Side-chain swaps in a minibinder against a PTS sugar transporter subunit

A strand-borne histidine, with helices and a loop around it, marks the site addressed here on PTS sugar transporter subunit IIA from Thermoanaerobaculum. All structures and binding effects are computed, not measured.

Target sequence: MRLDHLLLPEHVLLDIPARTREEVLYFVAQALERSGLVNSAEDLVDHLLEREKLGATVVGHEAAIPHCKLPSLKQVVVAFARTQEPVPFGPEPKDRARFFFFVLSPPDEPAAHLQVLAEIARLLRDRDVEAGLAKVKTPQELLVLLAKRDNA

Starting minibinder, 93 residues: NDDDDDDEERERRRRYLEFLIHSRRMLAEELEEAEKDPQLRPHKPQIKKLIKAIDALIKELRKDPDLDVPEKLDEIAEAIEELFIEIARDAAQ

Here is the predicted structure of the unmutated complex.
Amino acid sequence: MRLDHLLLPEHVLLDIPARTREEVLYFVAQALERSGLVNSAEDLVDHLLEREKLGATVVGHEAAIPHCKLPSLKQVVVAFARTQEPVPFGPEPKDRARFFFFVLSPPDEPAAHLQVLAEIARLLRDRDVEAGLAKVKTPQELLVLLAKRDNA
Amino acid sequence: NDDDDDDEERERRRRYLEFLIHSRRMLAEELEEAEKDPQLRPHKPQIKKLIKAIDALIKELRKDPDLDVPEKLDEIAEAIEELFIEIARDAAQ
């Protein structure tokens, strides 16, 4: 499964001015609602926050993988956000994130959900991808970065 | 004993097996990578434990094709999800 095929350019939000966890979630949820992929941005934020309570999705190197099951979805939805500044995104003061990979899945697609999470975990082990997340200037540059499969 | 009921049970069993077989393959690939990548080595015990749980459930489904255990599938899915989050977390260190 290829992330650059799942991630639409309009769901790549670069340098958003969010300063809190909830603001990050709302910026992305609103973009997905405007695209018609999500029925209610508020409902999506609630599901994401409930999932976060079960365990923080911040993973280090200023990255996080907010994810949830959303009953209204017909397919797996992926989004990416980069904030202007790191945002608190976990229980510890060091749990800050600037790069967010969102994974939203229908409850009846658990295999696809897990495959996307596995692919993101693999990408974050790639040093060129990790370093490039801060440098891309456009959604298209992000998609090109994610399409690279090189390990350094 | 409706033909539609038999078709639904067959389809449910097929979906369960597809998920379990796919998940097992994904975990087996991670286990192979752990032989090459020291950052994955600490995760080998959990990967093996999940593979064992998957194999046990596949065996149960083969014995009882009408078995409907969505909670066990959810538990496996959640444990695999947590595994990949932890793998990503360790890679950042």
């Amino acid at each position: 499964m290829r992330l650059d095929h799942l991630l639409l350019p309009e769901h790549v939000l670069l340098d958003i001015p969010a300063r809190t966890r909830e603001e990050v979630l709302y910026f992305v949820a609103q973009a997905l609602e405007r695209s018609g992929l999500v029925n209610s941005a508020e409902d999506l934020v609630d599901h994401l926050l409930e999932r976060e309570k079960l365990g923080a999705t911040v993973v280090g190197h200023e990255a996080a993988i907010p994810h949830c099951k959303l009953p209204s979805l017909k397919q797996v939805v992926v989004a990416f956000a980069r904030t202007q500044e790191p945002v608190p995104f976990g229980p510890e003061p060091k749990d800050r994130a600037r790069f967010f990979f969102f994974v939203l899945s229908p409850p009846d697609e658990p295999a696809a959900h897990l495959q996307v999470l596995a692919e993101i975990a693999r990408l974050l082990r790639d040093r060129d991808v990790e370093a490039g997340l801060a440098k891309v200037k456009t959604p298209q540059e992000l998609l090109v970065l994610l399409a690279k499969r090189d390990n350094a | 004993n409706d033909d539609d009921d038999d078709d639904e049970e067959r389809e449910r069993r097929r979906r369960y097996l597809e998920f379990l077989i796919h998940s097992r393959r994904m975990l087996a690939e991670e286990l192979e990578e752990a032989e090459k990548d020291p950052q994955l080595r600490p995760h080998k015990p959990q990967i093996k434990k999940l593979i064992k749980a998957i194999d046990a459930l596949i065996k149960e489904l083969r014995k009882d094709p009408d078995l409907d255990v969505p909670e066990k599938l959810d538990e496996i899915a959640e444990a695999i999800e947590e595994l990949f989050i932890e793998i990503a977390r360790d890679a950042a260190q």

Binder helix 1 initially lies against target Pro110, Ala111, Leu114 and Gln115, and the following loop meets target Arg125. Binder helix 3 runs past the histidine, His67, to the target loop spanning Ala56 to His61. Each round modifies the best design so far and is compared with it.

Round 1 makes I85R in helix 3, and the design ranks far lower. Binder Ile85 rests against target Ile65 and His67, whereas the arginine variant cannot be placed reliably. A long, charged side chain may fit poorly on this partly nonpolar patch, but there are no dependable new contacts to confirm that.

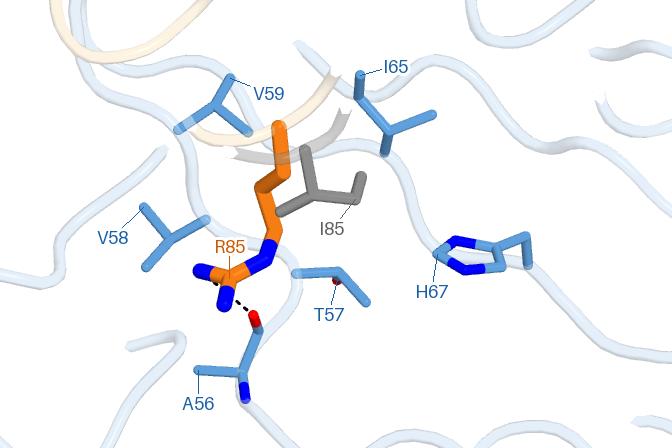
I85R near target Val59, Ile65 and His67, with the old side chain in gray, the new one in orange and target residues in blue. Each close-up shows one of several predicted models, with close polar atoms joined by dashes; a bond that most other predictions lack is treated as absent in the text.

In round 2, A88V in helix 3 is predicted to strengthen binding and is carried forward. Like the alanine, valine contacts target Val59 and Ala121, and its extra methyl groups probably fill this hydrophobic space better. Binder Ile87 also comes against target Arg125, while binder Ile85 leaves target Ile65 and His67, so those contacts appear dispensable.

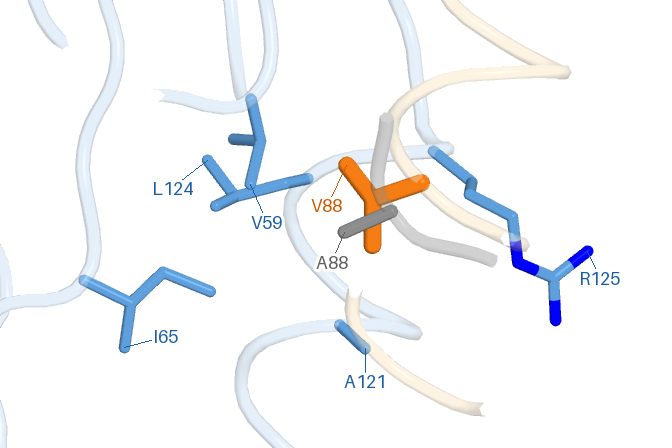
A88V with target Val59, Ala121, Leu124 and Arg125.

L40E, in the loop after helix 1, is computed to be unfavorable in round 3. Binder Leu40 lies along target Arg125, and glutamate replaces that contact with a salt bridge. Binder Glu30 also pairs with the arginine. Exposed charge pairs may not repay the loss of nonpolar cover, and the leucine stays.

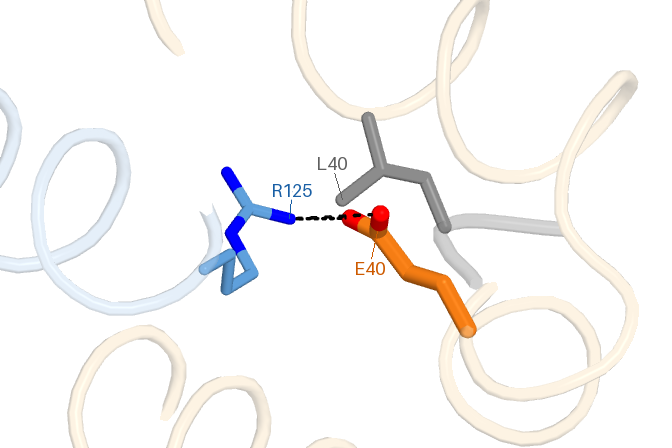
L40E beside target Arg125.

Round 4 introduces M26G in helix 1, which is expected to give a weaker binder. Methionine reaches target Leu114, but glycine makes no lasting contact. The lost hydrophobic packing and glycine's poor helix propensity could both contribute, and the swap is dropped.

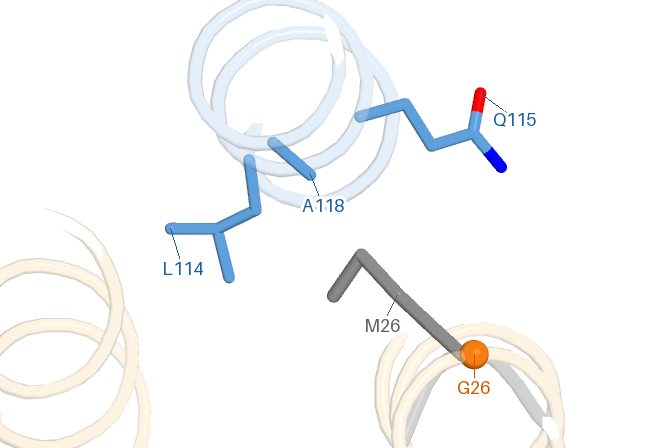
M26G with target Leu114, Gln115 and Ala118.

With E29R in helix 1, round 5 ranks higher and supplies the new best design so far. Neither side chain has a persistent partner on the target, so the contacts do not explain the gain. An altered charge balance within the binder is one possibility.

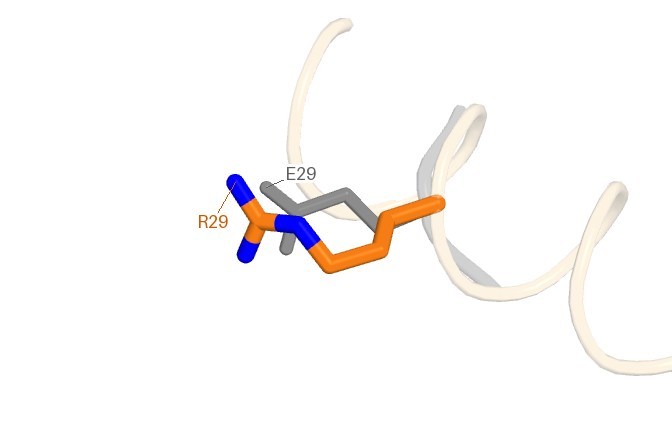
E29R, with no target residue near enough to be drawn.

Round 6 combines H22S+S23T in helix 1, a pair that is computed to be favorable and is kept. Binder His22 sits against target Ala111, whereas Ser22 only grazes Ala111 and Gln115. Binder Thr23 retains the serine's faint contact with target Leu114 and brushes Ala111, and binder Met26 gains contact with target Gln115. The helix may settle more comfortably, but neither swap can be credited alone.

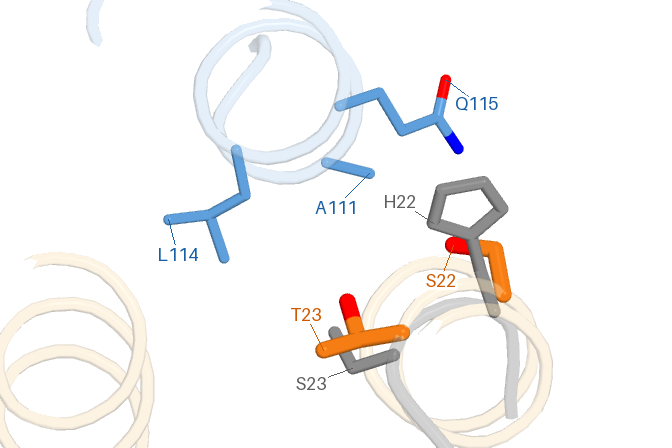
H22S+S23T with target Ala111, Leu114 and Gln115.

In round 7, I87M+A92M in helix 3 leaves predicted binding about the same and is not adopted. Binder Met92 keeps the alanine's contacts with target Gly60 and His61 and extends to Val59 and Leu124. However, binder Met87 nearly loses touch with target Arg125, as polar bonds to that arginine shift from binder Asp37 and Gln39 to Glu30. Gains and losses may cancel.

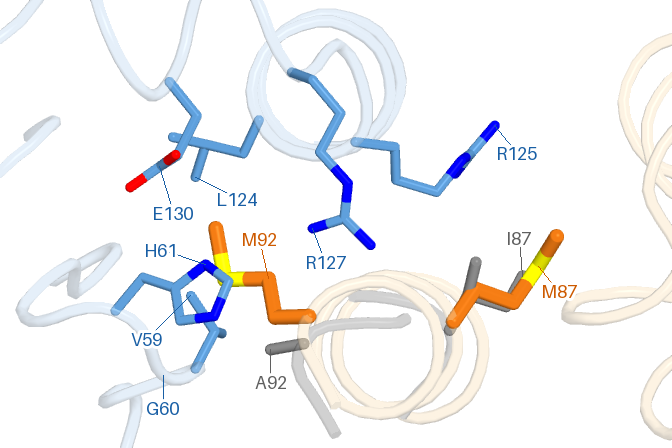
I87M+A92M with target Val59, Gly60, His61, Leu124 and Arg125.

Round 8 tests E81N+R89N in helix 3, which is predicted to weaken binding greatly. Binder Glu81 forms a salt bridge with target Arg51, hydrogen-bonds to His67 and His113, and touches Leu117. Of these partners, asparagine keeps only His67 and Leu117. Binder Arg89 hydrogen-bonds to the target backbone at Ala56 and Val58 and lies over Val59, while Asn89 merely skims Val59 and Gly60. Short, neutral amides probably lack the necessary reach and charge, though the cost cannot be divided between the swaps. Both are discarded.

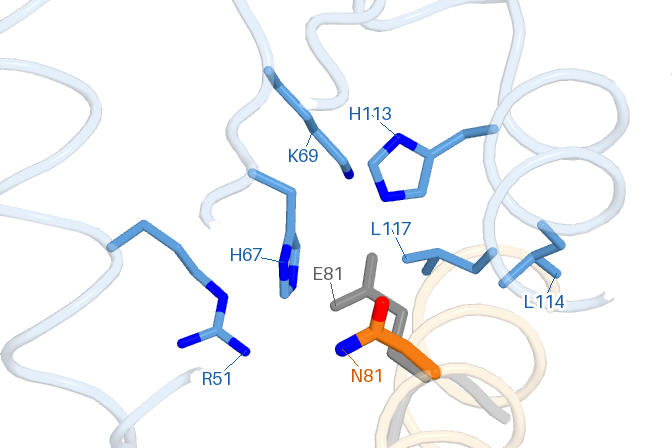
E81N with target Arg51, His67, His113 and Leu117.

A91K, near the end of helix 3, ranks far lower in round 9 and is set aside. Lysine contacts target Arg125 as alanine does, but brings its own positive charge, and binder Gln39 loses its hydrogen bond to that arginine. Repulsion or crowding is a plausible cause, and a new salt bridge from binder Glu30 does not rescue the design.

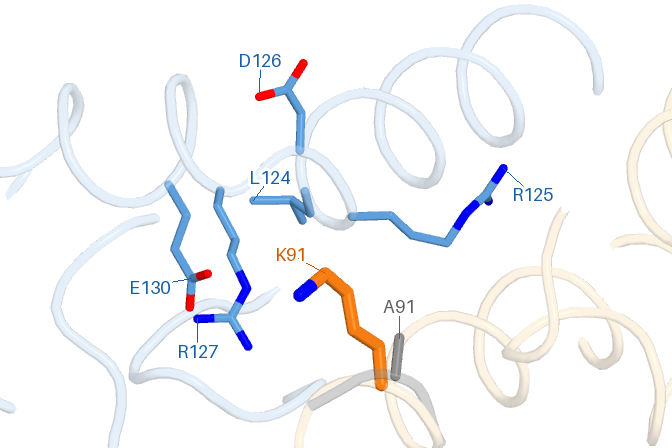
A91K with target Leu124, Arg125, Asp126 and Arg127.

Round 10 places A53E in helix 2 and is computed to be neutral. Neither residue engages the target steadily, which is consistent with a position outside the interface. Alanine is retained.

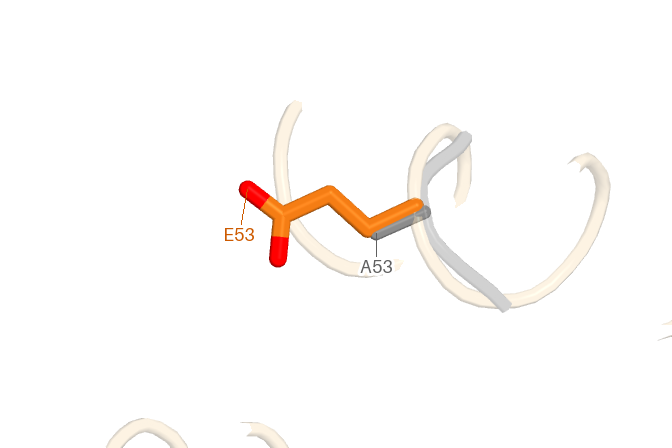
A53E, with no target residue within drawing distance.

The ranking is essentially unchanged by I21L+E86Q in round 11. These conservative swaps, in helices 1 and 3 respectively, have no stable target contacts before or after, so they presumably leave the binding face intact. Neither is carried forward.

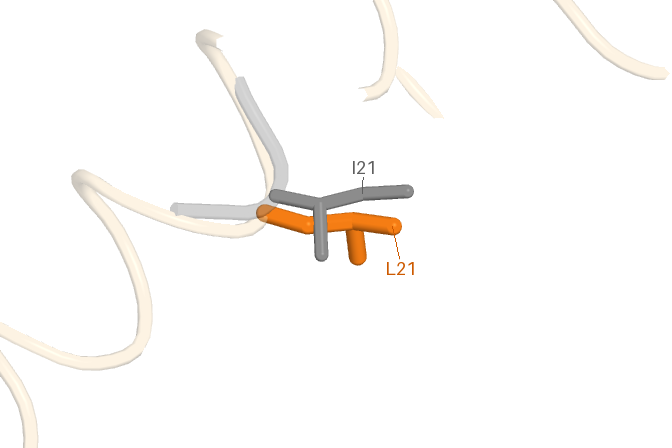
I21L, with no target residue close enough to appear.

In round 12, E81H is expected to yield a weaker binder. Histidine still hydrogen-bonds to target His67 and lies against it and Leu117, but the Arg51 salt bridge and His113 hydrogen bond disappear, as they do with asparagine. This single swap suggests that the carboxylate itself matters, even when packing increases elsewhere. Binder Glu81 stays.

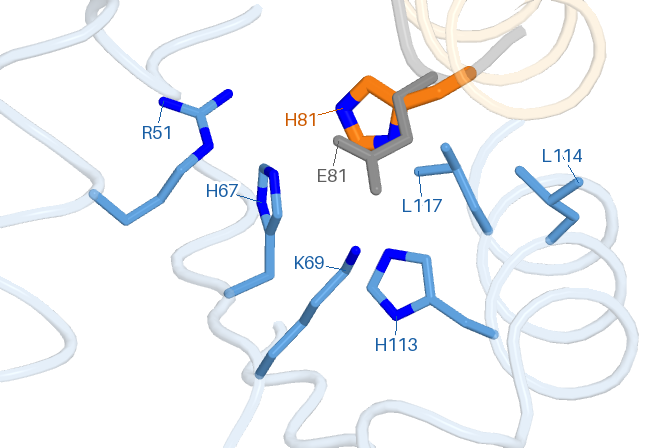
E81H with target Arg51, His67, His113 and Leu117.

Round 13 pairs A77G+I80M in helix 3, with no appreciable change in predicted binding. Binder position 77 remains at the fringe of target Leu114, and Met80 takes over the isoleucine's contact with that leucine. Binder Phe84 adds contacts with target Leu114 and Leu117. Another hydrophobic side chain seems tolerable at position 80, although opposing effects could be hidden within the pair, which is not kept.

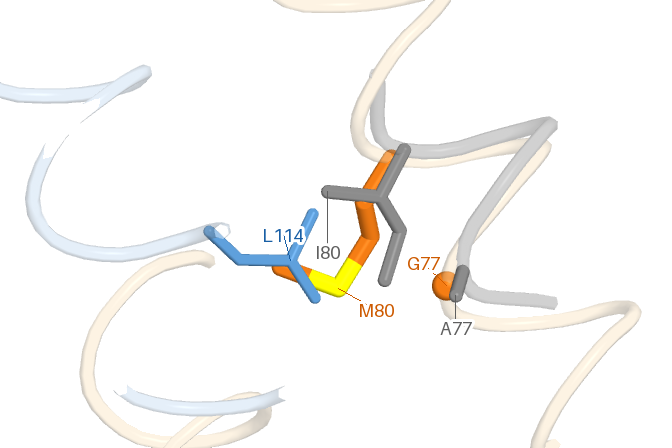
A77G+I80M beside target Leu114.

F84K in helix 3 is computed to be unfavorable in round 14. The phenyl ring covers target Ala118 and Ala121, whereas lysine reaches only Ala118. These small residues probably leave a shallow nonpolar surface better suited to a broad ring than to a flexible, charged chain. Phenylalanine remains.

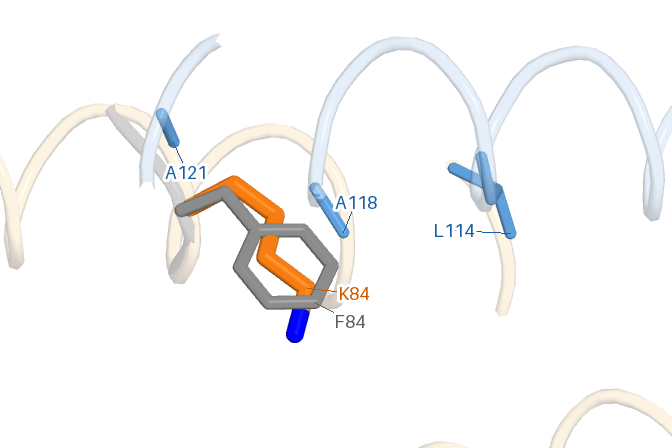
F84K with target Leu114, Ala118 and Ala121.

Round 15 makes F19L in helix 1 and is predicted to weaken binding sharply. Binder Phe19 spans target Pro110, Ala111 and Leu114, but leucine holds only Pro110. Hydrophobicity alone thus seems insufficient without the size and shape of the ring, and the swap is rejected.

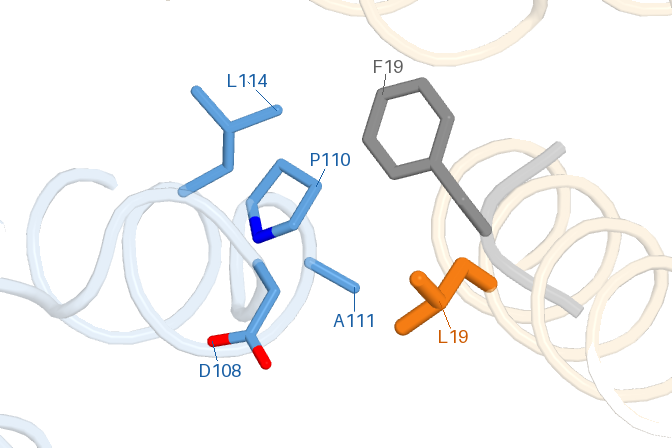
F19L with target Pro110, Ala111 and Leu114.

The best design overall is that of round 6, carrying H22S+S23T+E29R+A88V. It ranks far higher than the starting design, and its interface is predicted with confidence.

Final sequence: NDDDDDDEERERRRRYLEFLISTRRMLARELEEAEKDPQLRPHKPQIKKLIKAIDALIKELRKDPDLDVPEKLDEIAEAIEELFIEIVRDAAQ

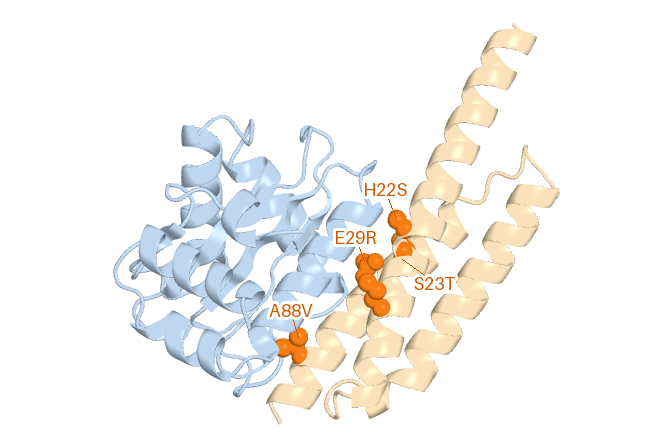
The final complex, with the target in pale blue, the binder in pale orange and the side chains that differ from the start as orange spheres.

The predictions favor a binder that covers the target's nonpolar helical face from Pro110 to Ala121. That calls for aromatic rings at binder positions 19 and 84, and hydrophobic side chains at 26 and 80 against target Leu114. At binder position 88, valine is preferred to alanine between target Val59 and Ala121. Binder Ser22 and Thr23 are favored as a pair, and Arg29 is favored without an evident contact.

Among polar contacts, the predictions favor glutamate at binder position 81, facing target Arg51, His67 and His113. Arginine at binder position 89 appears suited to the backbone of the target loop, although it is never tested alone. Target Arg125 is best accommodated by nonpolar binder Leu40, Ile87 and the small Ala91, with Asp37 and Gln39 as its polar partners.

The swaps to avoid are those that put positive charge at binder positions 84, 85 or 91, glutamate at 40, a neutral residue at 81, glycine at 26 or leucine at 19. An added salt bridge or wider contact does not by itself predict stronger binding.